Reshaping an antibody Fv against a NusG-like protein

The target, a NusG-like N-terminal domain-containing protein: MIESNKNWYAIYVRSRSEKKVAIELDATGIDYYLPIIRVLKTWSDRKKWIEEPLFKSYIFVNIDQSEFYKAINIPNSVRYISFEGKAVVIPPQQIEAIKYFLEEINPPQVDEMEMKKGMKVEIILGNLTGLKGELIELNGKERVKIRIDVVNKSITLQIPKNKLKVIK

The starting antibody Fv: VH: QVQLVQSGAEVKKPGSSVKVSCKASGGSFSFTTIHWVRQAPGQGLEWMGEIEVILGFTDYNQRFKGRVTITADESTSTAYMELSSLRSEDTAVYYCARIAYEDGVDAMDIWGQGTLVTVSS VL: DIVMTQTPLSLSVTPGQPASISCRSSQSLVDDYGINWLHWYLQKPGQSPQLLIYEVSNRFSGVPDRFSGSGSGTDFTLKISRVEAEDVGVYYCMQDLDRPYTFGQGTKLEIK

Co-folded model of the target and the binder:
């Protein structure tokens, strides 16, 4: 088994397309990182926690040579961040510094909290990792039913508790 | 408290370059964006560009394309703006300003005192 | 480029009276999250600009509650309920939805 020689790069994307590009990178199987900051904003007539890109118009990819063309051809991707005509390799330490910073400023997770109906949850294992929802039913000790809101619709899933974390 | 302190006024001849410094104190420098905004005498504000400090990524107003270079030095908490091929219409006060990501105010909240650059023969 | 147009460009107000400044953008400033990327700055005589209102209606720390902002999309308004002598200066609206970021022309507020 040969280990790939991947490096971190930054892709400049169209404004307000960062999450769309992240979804496409994920679907394509490319290793990526979109730094997200959680901020409390006044939205219309209420306050809401918003998850927004930390860096407007940038997303990071961890790719090898075989993925270079594929990553930049994602719709709304514009160019690699480059110096003197070559894409800049981003030191992994800078990626880890960003992650550490976000752990310091984002609201703390509720790790040991007893699960209750109405709690917000995030899937942390498996193919649906990163999806957020609301706990709607407790089905014994090992599984729960959650609702995931997707653009004016809700999807109900039964999912093992060990694939979730309670958020907020 | 967070401050941005800029270098002093400069008088330059047409065709030369100027490099203005902007030193930050009292807060995180690495996780900020530093913007440069200029104001010609009696005129409004004009955005020149920005730098995302931790990564060194820049974006420039196309009106200055090829003449402006923005850099940052994390070790000294100092950002720089260099404007080359100066013309008389580049006579202006040059401001640096920051956005700090940690407080959720996504707007230029702290401004330097300004640096007057006069371009005359 | 998004063009920001302020009206009026100059305003003379008796102390204690209200003032209103309009800002119009050439395109909508609303993002996918419903946030309008419109800010207001005040530049007092001889000073650097200072943040007054961010994201349409949020007063920055230390800004008196006589200042308020409203609007959405392409039309925005800054209001001062009772003008005081310290409010003299030039008011700018500014968008940072899309690069290059742009300011309005400025509105000079004077007393009397």
């Amino acid at each position: 088994m040969i280990e790939s020689n991947k490096n971190w790069y930054a892709i400049y994307v169209r404004s307000r397309s960062e999450k769309k590009v992240a979804i496409e990178l994920d679907a394509t199987g490319i290793d990526y990182y979109l730094p997200i900051i959680r901020v409390l904003k006044t939205w219309s007539d209420r306050k809401k926690w918003i998850e927004e890109p930390l860096f407007k118009s940038y997303i990071f990819v961890n790719i090898d040579q075989s993925e270079f063309y594929k990553a930049i051809n994602i719709p709304n991707s514009v160019r690699y961040i480059s110096f003197e005509g070559k894409a800049v390799v981003i030191p992994p330490q800078q990626i880890e510094a960003i992650k550490y910073f976000l752990e310091e400023i984002n609201p703390p997770q509720v790790d040991e909290m007893e699960m209750k109906k109405g709690m917000k949850v995030e899937i942390i294992l498996g193919n649906l990792t990163g999806l957020k929802g609301e706990l709607i039913e407790l089905n014994g000790k090992e599984r729960v039913k959650i609702r995931i809101d997707v653009v004016n619709k809700s999807i109900t899933l039964q999912i093992p508790k060990n694939k979730l974390k309670v958020i907020k | 408290q967070v401050q941005l302190v800029q270098s002093g006024a400069e008088v330059k001849k047409p065709g030369s370059s100027v490099k203005v410094s902007c030193k930050a104190s009292g807060g995180s420098f690495s996780f900020t964006t530093i913007h440069w905004v200029r104001q010609a005498p009696g005129q409004g504000l004009e955005w020149m560009g920005e730098i995302e400090v931790i990564l060194g990524f820049t974006d420039y107003n196309q009106r200055f394309k090829g003449r402006v270079t923005i850099t940052a030095d994390e070790s000294t908490s100092t950002a720089y703006m260099e404007l080359s091929s100066l013309r008389s219409e580049d006579t202006a006060v040059y401001y640096c300003a920051r956005i700090a990501y940690e407080d959720g105010v996504d707007a230029m909240d702290i401004w330097g005192q300004g640096t007057l650059v006069t371009v005359s023969s | 480029d998004i063009v920001m147009t302020q009206t009026p460009l100059s305003l003379s107000v008796t102390p204690g009276q209200p003032a209103s400044i309009s800002c119009r953008s050439s395109q909508s400033l609303v993002d996918d999250y419903g946030i309008n990327w419109l800010h207001w700055y005040l530049q007092k005589p001889g000073q650097s600009p200072q943040l007054l209102i961010y994201e349409v209606s949020n007063r920055f720390s230390g800004v008196p509650d006589r200042f308020s902002g409203s609007g959405s999309g392409t039309d925005f308004t800054l209001k001062i309920s009772r003008v005081e002598a310290e409010d003299v200066g030039v008011y700018y609206c500014m968008q940072d939805l899309d690069r290059p970021y742009t300011f309005g022309q400025g509105t000079k507020l004077e007393i009397k």

Residues are numbered sequentially along each chain, not by an antibody scheme. All structures and binding outcomes here are computed predictions, and none has been measured.

The site has a largely hydrophobic patch, including target Phe55, Tyr58, Phe60, Ile81, Ile98 and Phe101, which faces the heavy-chain loops CDR-H1 and CDR-H2. A more charged region, including target Arg16, Lys19, Lys41, Glu52 and Lys56, faces CDR-H3 and the light chain. Each step makes a swap in the baseline, the best design so far, and is judged against it.

Heavy-chain Phe57, in CDR-H2, rests against target Ala10, Tyr58, Phe60 and Ile81. Does F57V weaken binding? Yes, it is predicted to weaken it greatly, so Phe57 stays. The variant cannot be placed reliably on the target, which leaves its contacts unknown. Valine is probably too short to fill the space the ring occupies.

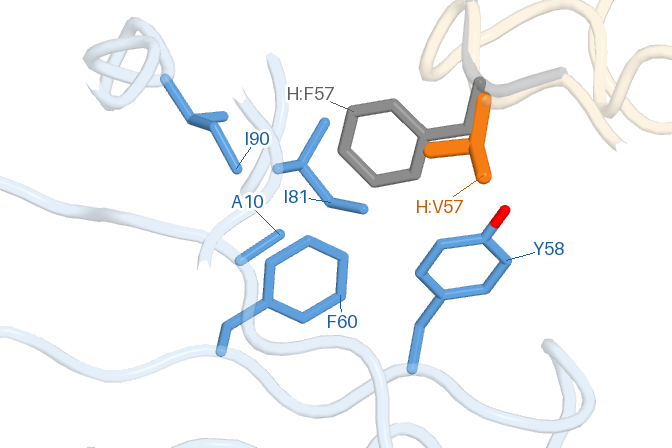
Heavy-chain F57V, with the variant overlaid on the earlier pose, shows the old side chain in gray, the new one in orange, and target Ala10, Tyr58, Phe60, Ile81 and Ile90 in blue. Throughout, dashed lines are the polar contacts of just the one model drawn; the description keeps to bonds found in a majority of the models.

Light-chain Arg99, in CDR-L3, makes a hydrogen bond to target Ser57. Should I expect R99L to boost binding? No, expect a steep decline, and the baseline stands. No dependable model of this complex emerges. A leucine side chain has neither the reach nor the hydrogen-bond donors of arginine, so the swap plausibly removes a polar anchor.

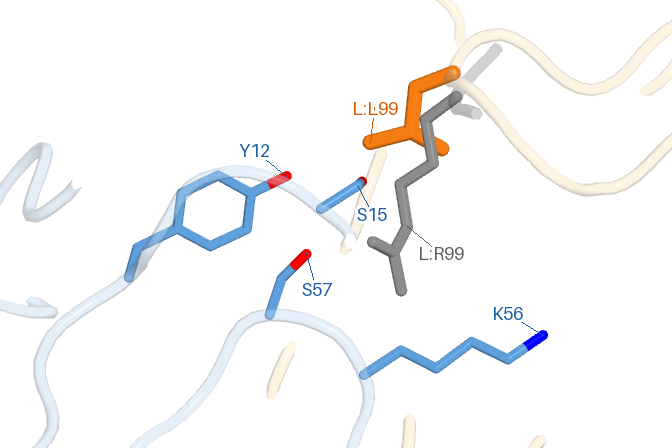
Light-chain R99L is overlaid on the earlier pose beside target Tyr12, Ser15, Lys56 and Ser57.

Heavy-chain Glu52, in CDR-H2, only grazes target Phe55, Lys56 and Tyr58. Does E52M make this binder stickier? Yes, it is predicted to be stickier, and the swap enters the baseline. Methionine settles against target Phe55 and Tyr58. Elsewhere, heavy-chain Asp106 gains a salt bridge to target Lys41, while heavy-chain Leu55 loses contact with target Phe55. A flexible nonpolar chain likely suits these aromatic rings better than a carboxylate, which is costly to strip of water.

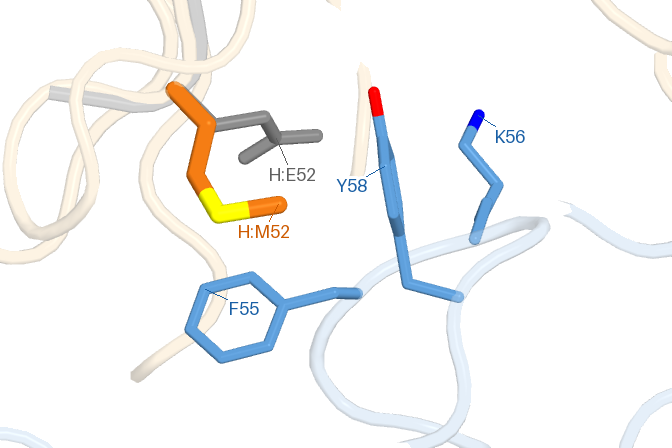
Heavy-chain E52M is shown with target Phe55, Lys56 and Tyr58.

Heavy-chain Tyr101, in CDR-H3, leans on target Leu54. True or false: relative to the baseline, Y101R would favor binding? True, by prediction, and the swap is carried forward. Arginine lies along target Ile37 and Leu54, forms a salt bridge with target Glu52, and hydrogen-bonds to the backbone of target Pro53 and Leu54. In addition, heavy-chain Phe31 reaches target Ala97, light-chain Ile35 meets target Trp43, and light-chain Arg99 bonds to the backbone of target Lys56. Arginine's long stem seems to preserve the packing while its charged tip finds polar partners.

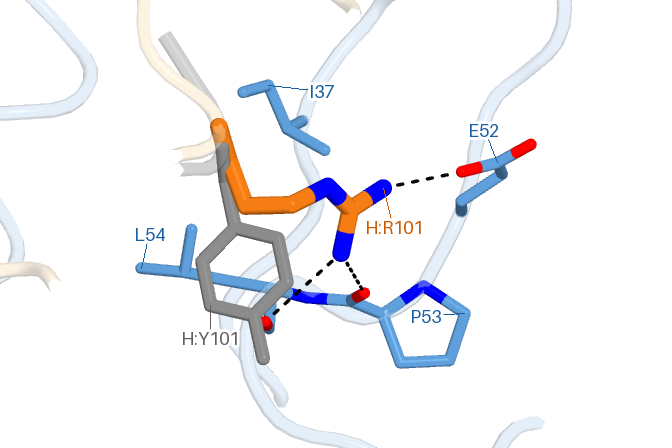
Heavy-chain Y101R, with the old binder overlaid on the new pose, appears beside target Ile37, Glu52, Pro53 and Leu54.

Heavy-chain Phe31, in CDR-H1, lies against Ala97, Ile98 and Phe101 on a target helix. Would you estimate that F31P improves, impairs or maintains binding? It likely impairs it, according to the prediction, so Phe31 is retained. Of those target residues, proline touches only Phe101. Its small ring probably covers too little of the helix, and it may also constrain the loop.

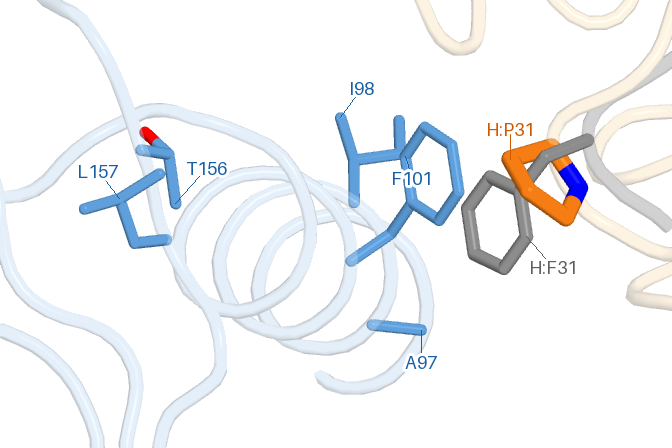
Heavy-chain F31P is shown with target Ala97, Ile98, Phe101, Thr156 and Leu157.

Light-chain Leu97, in CDR-L3, sits against target Arg16 and has a backbone hydrogen bond to target Ser15. Does L97Y weaken binding? No, predicted binding looks about the same, and the baseline keeps leucine. Tyrosine preserves those contacts and adds a backbone hydrogen bond to target Arg16. Heavy-chain Asp59 comes to rest on target Tyr12, and light-chain Tyr33 gains a hydrogen bond to target Lys19 and contact with target Ile50, while light-chain Asp31 leaves target Arg16. The added contacts bring no clear benefit in this step.

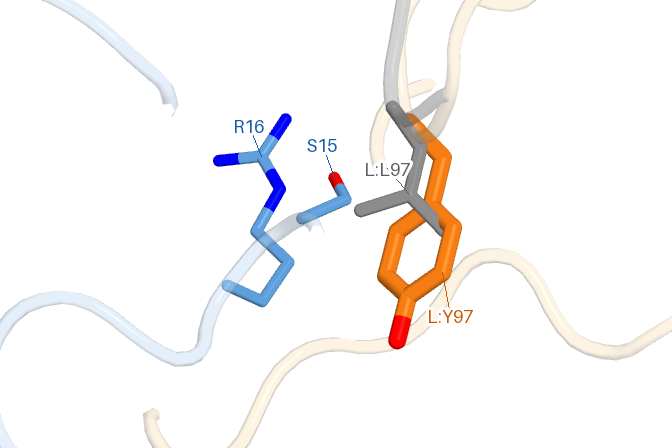
Light-chain L97Y is shown with target Ser15 and Arg16.

Heavy-chain Ile54, in CDR-H2, makes only glancing contact with target Phe55 and Gln94. Should I expect I54F to boost binding? No, expect a decline, so isoleucine stays. The ring does press against target Gln94, Ala97 and Ile98, and light-chain Glu55 is no longer close to the like charge of target Glu52. However, heavy-chain Phe31 loses its contact with target Ala97. The new ring may be competing with that residue for the same stretch of helix.

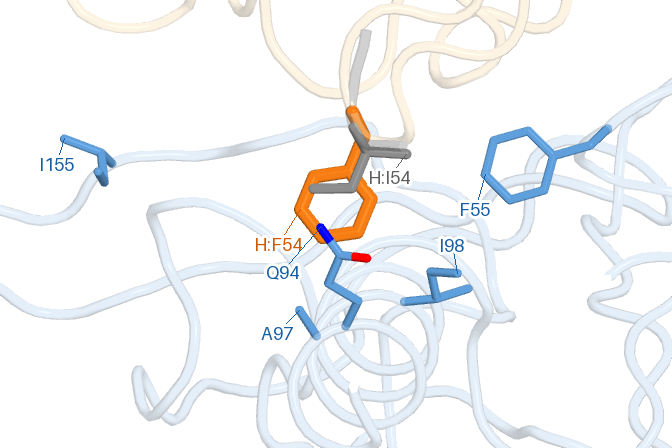
Heavy-chain I54F is shown with target Phe55, Gln94, Ala97, Ile98 and Ile155.

Light-chain Tyr33, in CDR-L1, touches target Lys19 and Pro53 and hydrogen-bonds to that lysine's backbone. Does Y33D make the binder stickier? Yes, it is modelled as stickier and becomes the baseline. Aspartate gives up those contacts for a salt bridge with target Lys19, and light-chain Ile35 parts from target Trp43. Pairing charges on this basic part of the target appears to be worth more than the lost packing.

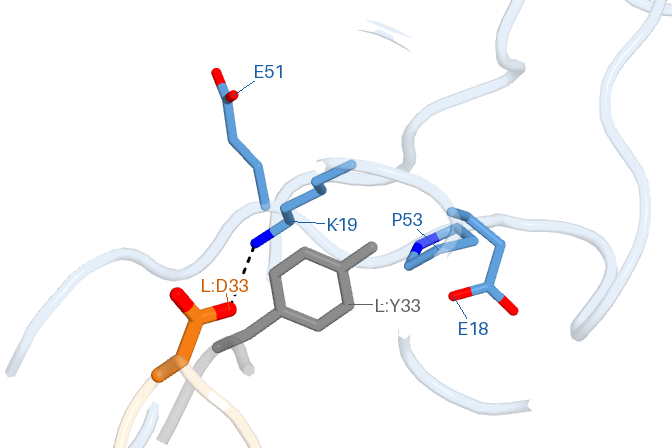
Light-chain Y33D is shown with target Glu18, Lys19, Glu51 and Pro53.

Heavy-chain Phe31 still covers target Ala97, Ile98 and Phe101. True or false: F31Y would favor binding? False; it is predicted to disfavor binding strongly, and the swap is dropped. There is no trustworthy placement from which to read new contacts. Tyrosine adds only a hydroxyl, which suggests that this nonpolar surface has no room for that group or no hydrogen-bond partner to offer it.

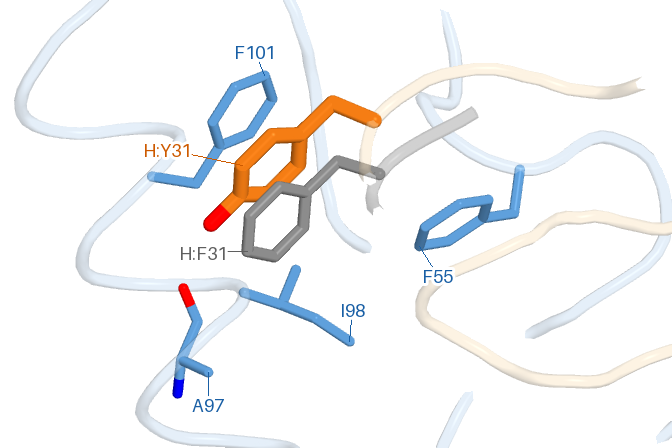
Heavy-chain F31Y is overlaid on the earlier pose beside target Phe55, Ala97, Ile98 and Phe101.

Light-chain Leu97 still touches target Arg16 and keeps its backbone bond to target Ser15. With light-chain Asp33 now in place, does L97Y improve, impair or maintain binding? The prediction is that it improves it, and Tyr97 joins the baseline. Tyrosine again keeps those contacts and adds a backbone bond to target Arg16. Heavy-chain Asp59 gains a hydrogen bond to target Tyr58, while light-chain Asp98 loses one to target Ser15. Tyrosine's own contacts match the earlier attempt, so they do not explain the different result. The baselines differ only by light-chain Y33D, which suggests that a swap's value can depend on a neighboring loop.

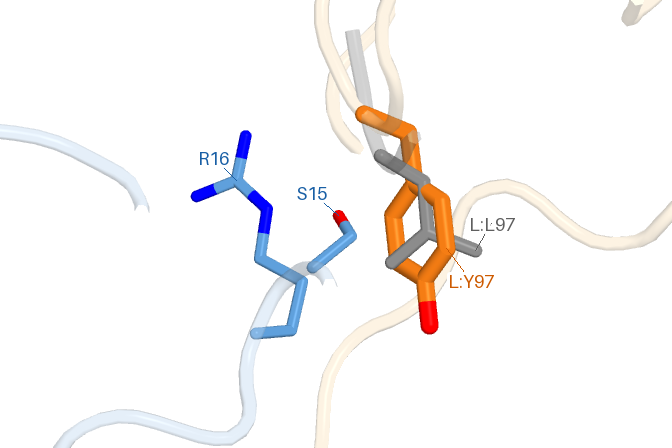
Light-chain L97Y appears beside target Ser15 and Arg16.

Light-chain Tyr97 now rests on target Arg16, with backbone bonds to it and to target Ser15. Does Y97D weaken binding? Yes, computed binding is weaker, so tyrosine stays. Aspartate keeps the bond to target Ser15 but trades the packing and backbone bond at target Arg16 for a salt bridge. Light-chain Ser28 and Val30 gain backbone bonds to that arginine, light-chain Asp96 loses its own, and light-chain Trp37 shifts from it to target Lys56. Leucine and tyrosine both give the arginine a surface to lie on, which may matter more here than an opposite charge.

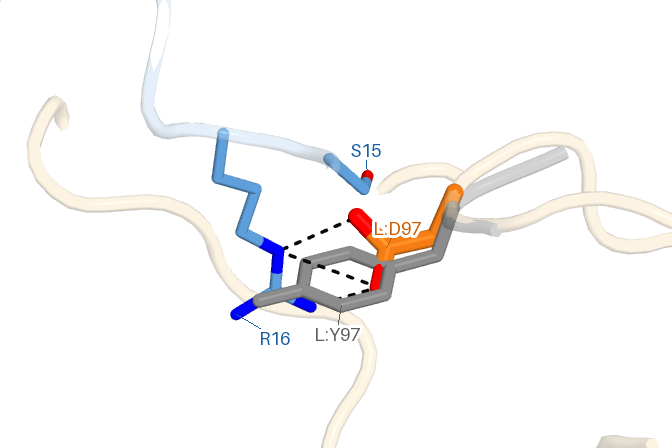
Light-chain Y97D is shown with target Ser15 and Arg16.

Light-chain Trp37, a framework residue, contacts target Arg16 and Glu52. Should I expect W37Q to boost binding? No, expect little change, and the baseline keeps tryptophan. Glutamine touches only the arginine. Light-chain Asp96 gains a salt bridge to target Lys56, light-chain Asp98 replaces light-chain Tyr97 in bonding to target Ser15, and light-chain Asp31 leaves target Arg16. These shifts may cancel out, and the large ring seems dispensable.

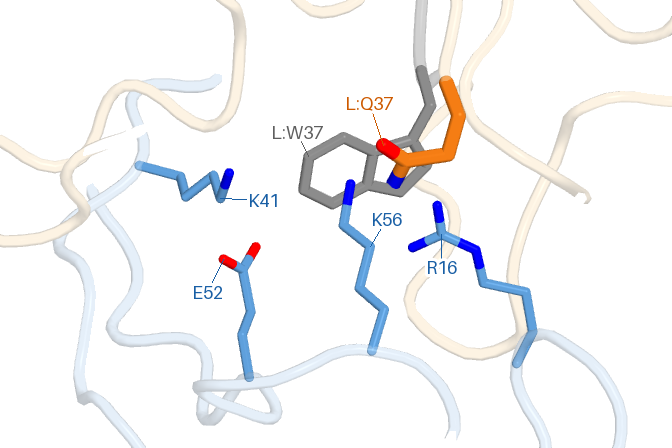
Light-chain W37Q is shown with target Arg16, Lys41, Glu52 and Lys56.

Heavy-chain Phe57 now nestles among target Ala10, Tyr58, Ile81 and Ile90. Does F57L make the binder stickier? No, it is predicted to be far less sticky, and Phe57 remains. Leucine reaches only target Tyr58 and Ile81. Heavy-chain Asp59 loses its hydrogen bond to target Tyr58, while light-chain Trp37 picks up target Lys56. Taken with the valine result, this implies that the pocket needs the ring's size and flat shape as well as a hydrophobic surface.

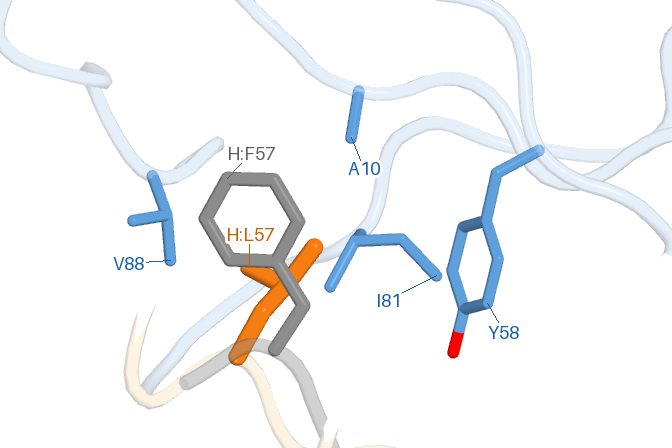
Heavy-chain F57L, with the old binder overlaid on the new pose, appears beside target Ala10, Tyr58, Ile81 and Val88.

Heavy-chain Leu55, in CDR-H2, fits against target Phe60, Ile90 and Gln94. True or false: L55I would favor binding? False; it is expected to disfavor binding, so leucine is kept. Isoleucine holds target Phe60 and gains Phe55, but gives up Ile90 and Gln94. Light-chain Asp98 again takes over from light-chain Tyr97 at target Ser15, and light-chain Asp31 loses target Arg16. Branching closer to the backbone probably directs the same bulk to a less useful place.

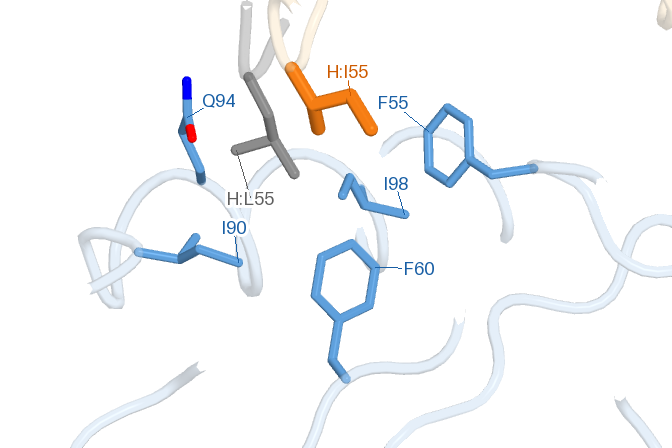
Heavy-chain L55I is shown with target Phe55, Phe60, Ile90, Gln94 and Ile98.

The best design overall carries heavy-chain E52M/Y101R and light-chain Y33D/L97Y. It is predicted to bind far better than the starting Fv, and its interface is modelled with confidence.

Its sequence: VH: QVQLVQSGAEVKKPGSSVKVSCKASGGSFSFTTIHWVRQAPGQGLEWMGEIMVILGFTDYNQRFKGRVTITADESTSTAYMELSSLRSEDTAVYYCARIAREDGVDAMDIWGQGTLVTVSS VL: DIVMTQTPLSLSVTPGQPASISCRSSQSLVDDDGINWLHWYLQKPGQSPQLLIYEVSNRFSGVPDRFSGSGSGTDFTLKISRVEAEDVGVYYCMQDYDRPYTFGQGTKLEIK

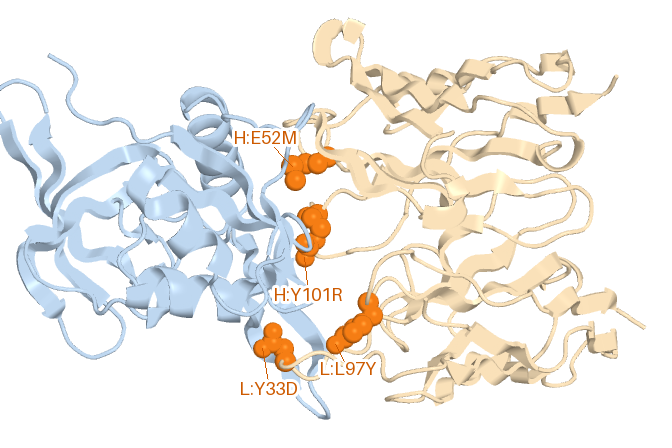
The whole final complex shows the target in pale blue and the binder in pale orange, with the side chains that differ from the start as orange spheres.

What does this target want from a binder? On the hydrophobic patch, the predictions favor closely fitted nonpolar side chains from the heavy chain: Phe57 in the pocket by target Tyr58 and Ile81, Phe31 on the helix bearing target Ile98 and Phe101, and Met52 against target Phe55 and Tyr58, supported by heavy-chain Ile54 and Leu55. On the charged region, they favor heavy-chain Arg101 paired with target Glu52, light-chain Asp33 paired with target Lys19, and light-chain Arg99 hydrogen-bonded to target Tyr12, Ser57 and the Lys56 backbone. Light-chain Tyr97 against target Arg16 is favored once light-chain Asp33 is present, while light-chain position 37 accepts tryptophan or glutamine.

The predictions argue against shrinking heavy-chain Phe57, putting proline or tyrosine at heavy-chain 31, adding a phenyl ring at heavy-chain 54, or moving the branch at heavy-chain 55. In the light chain, they disfavor leucine at 99, and they disfavor aspartate at 97 even though it forms a salt bridge.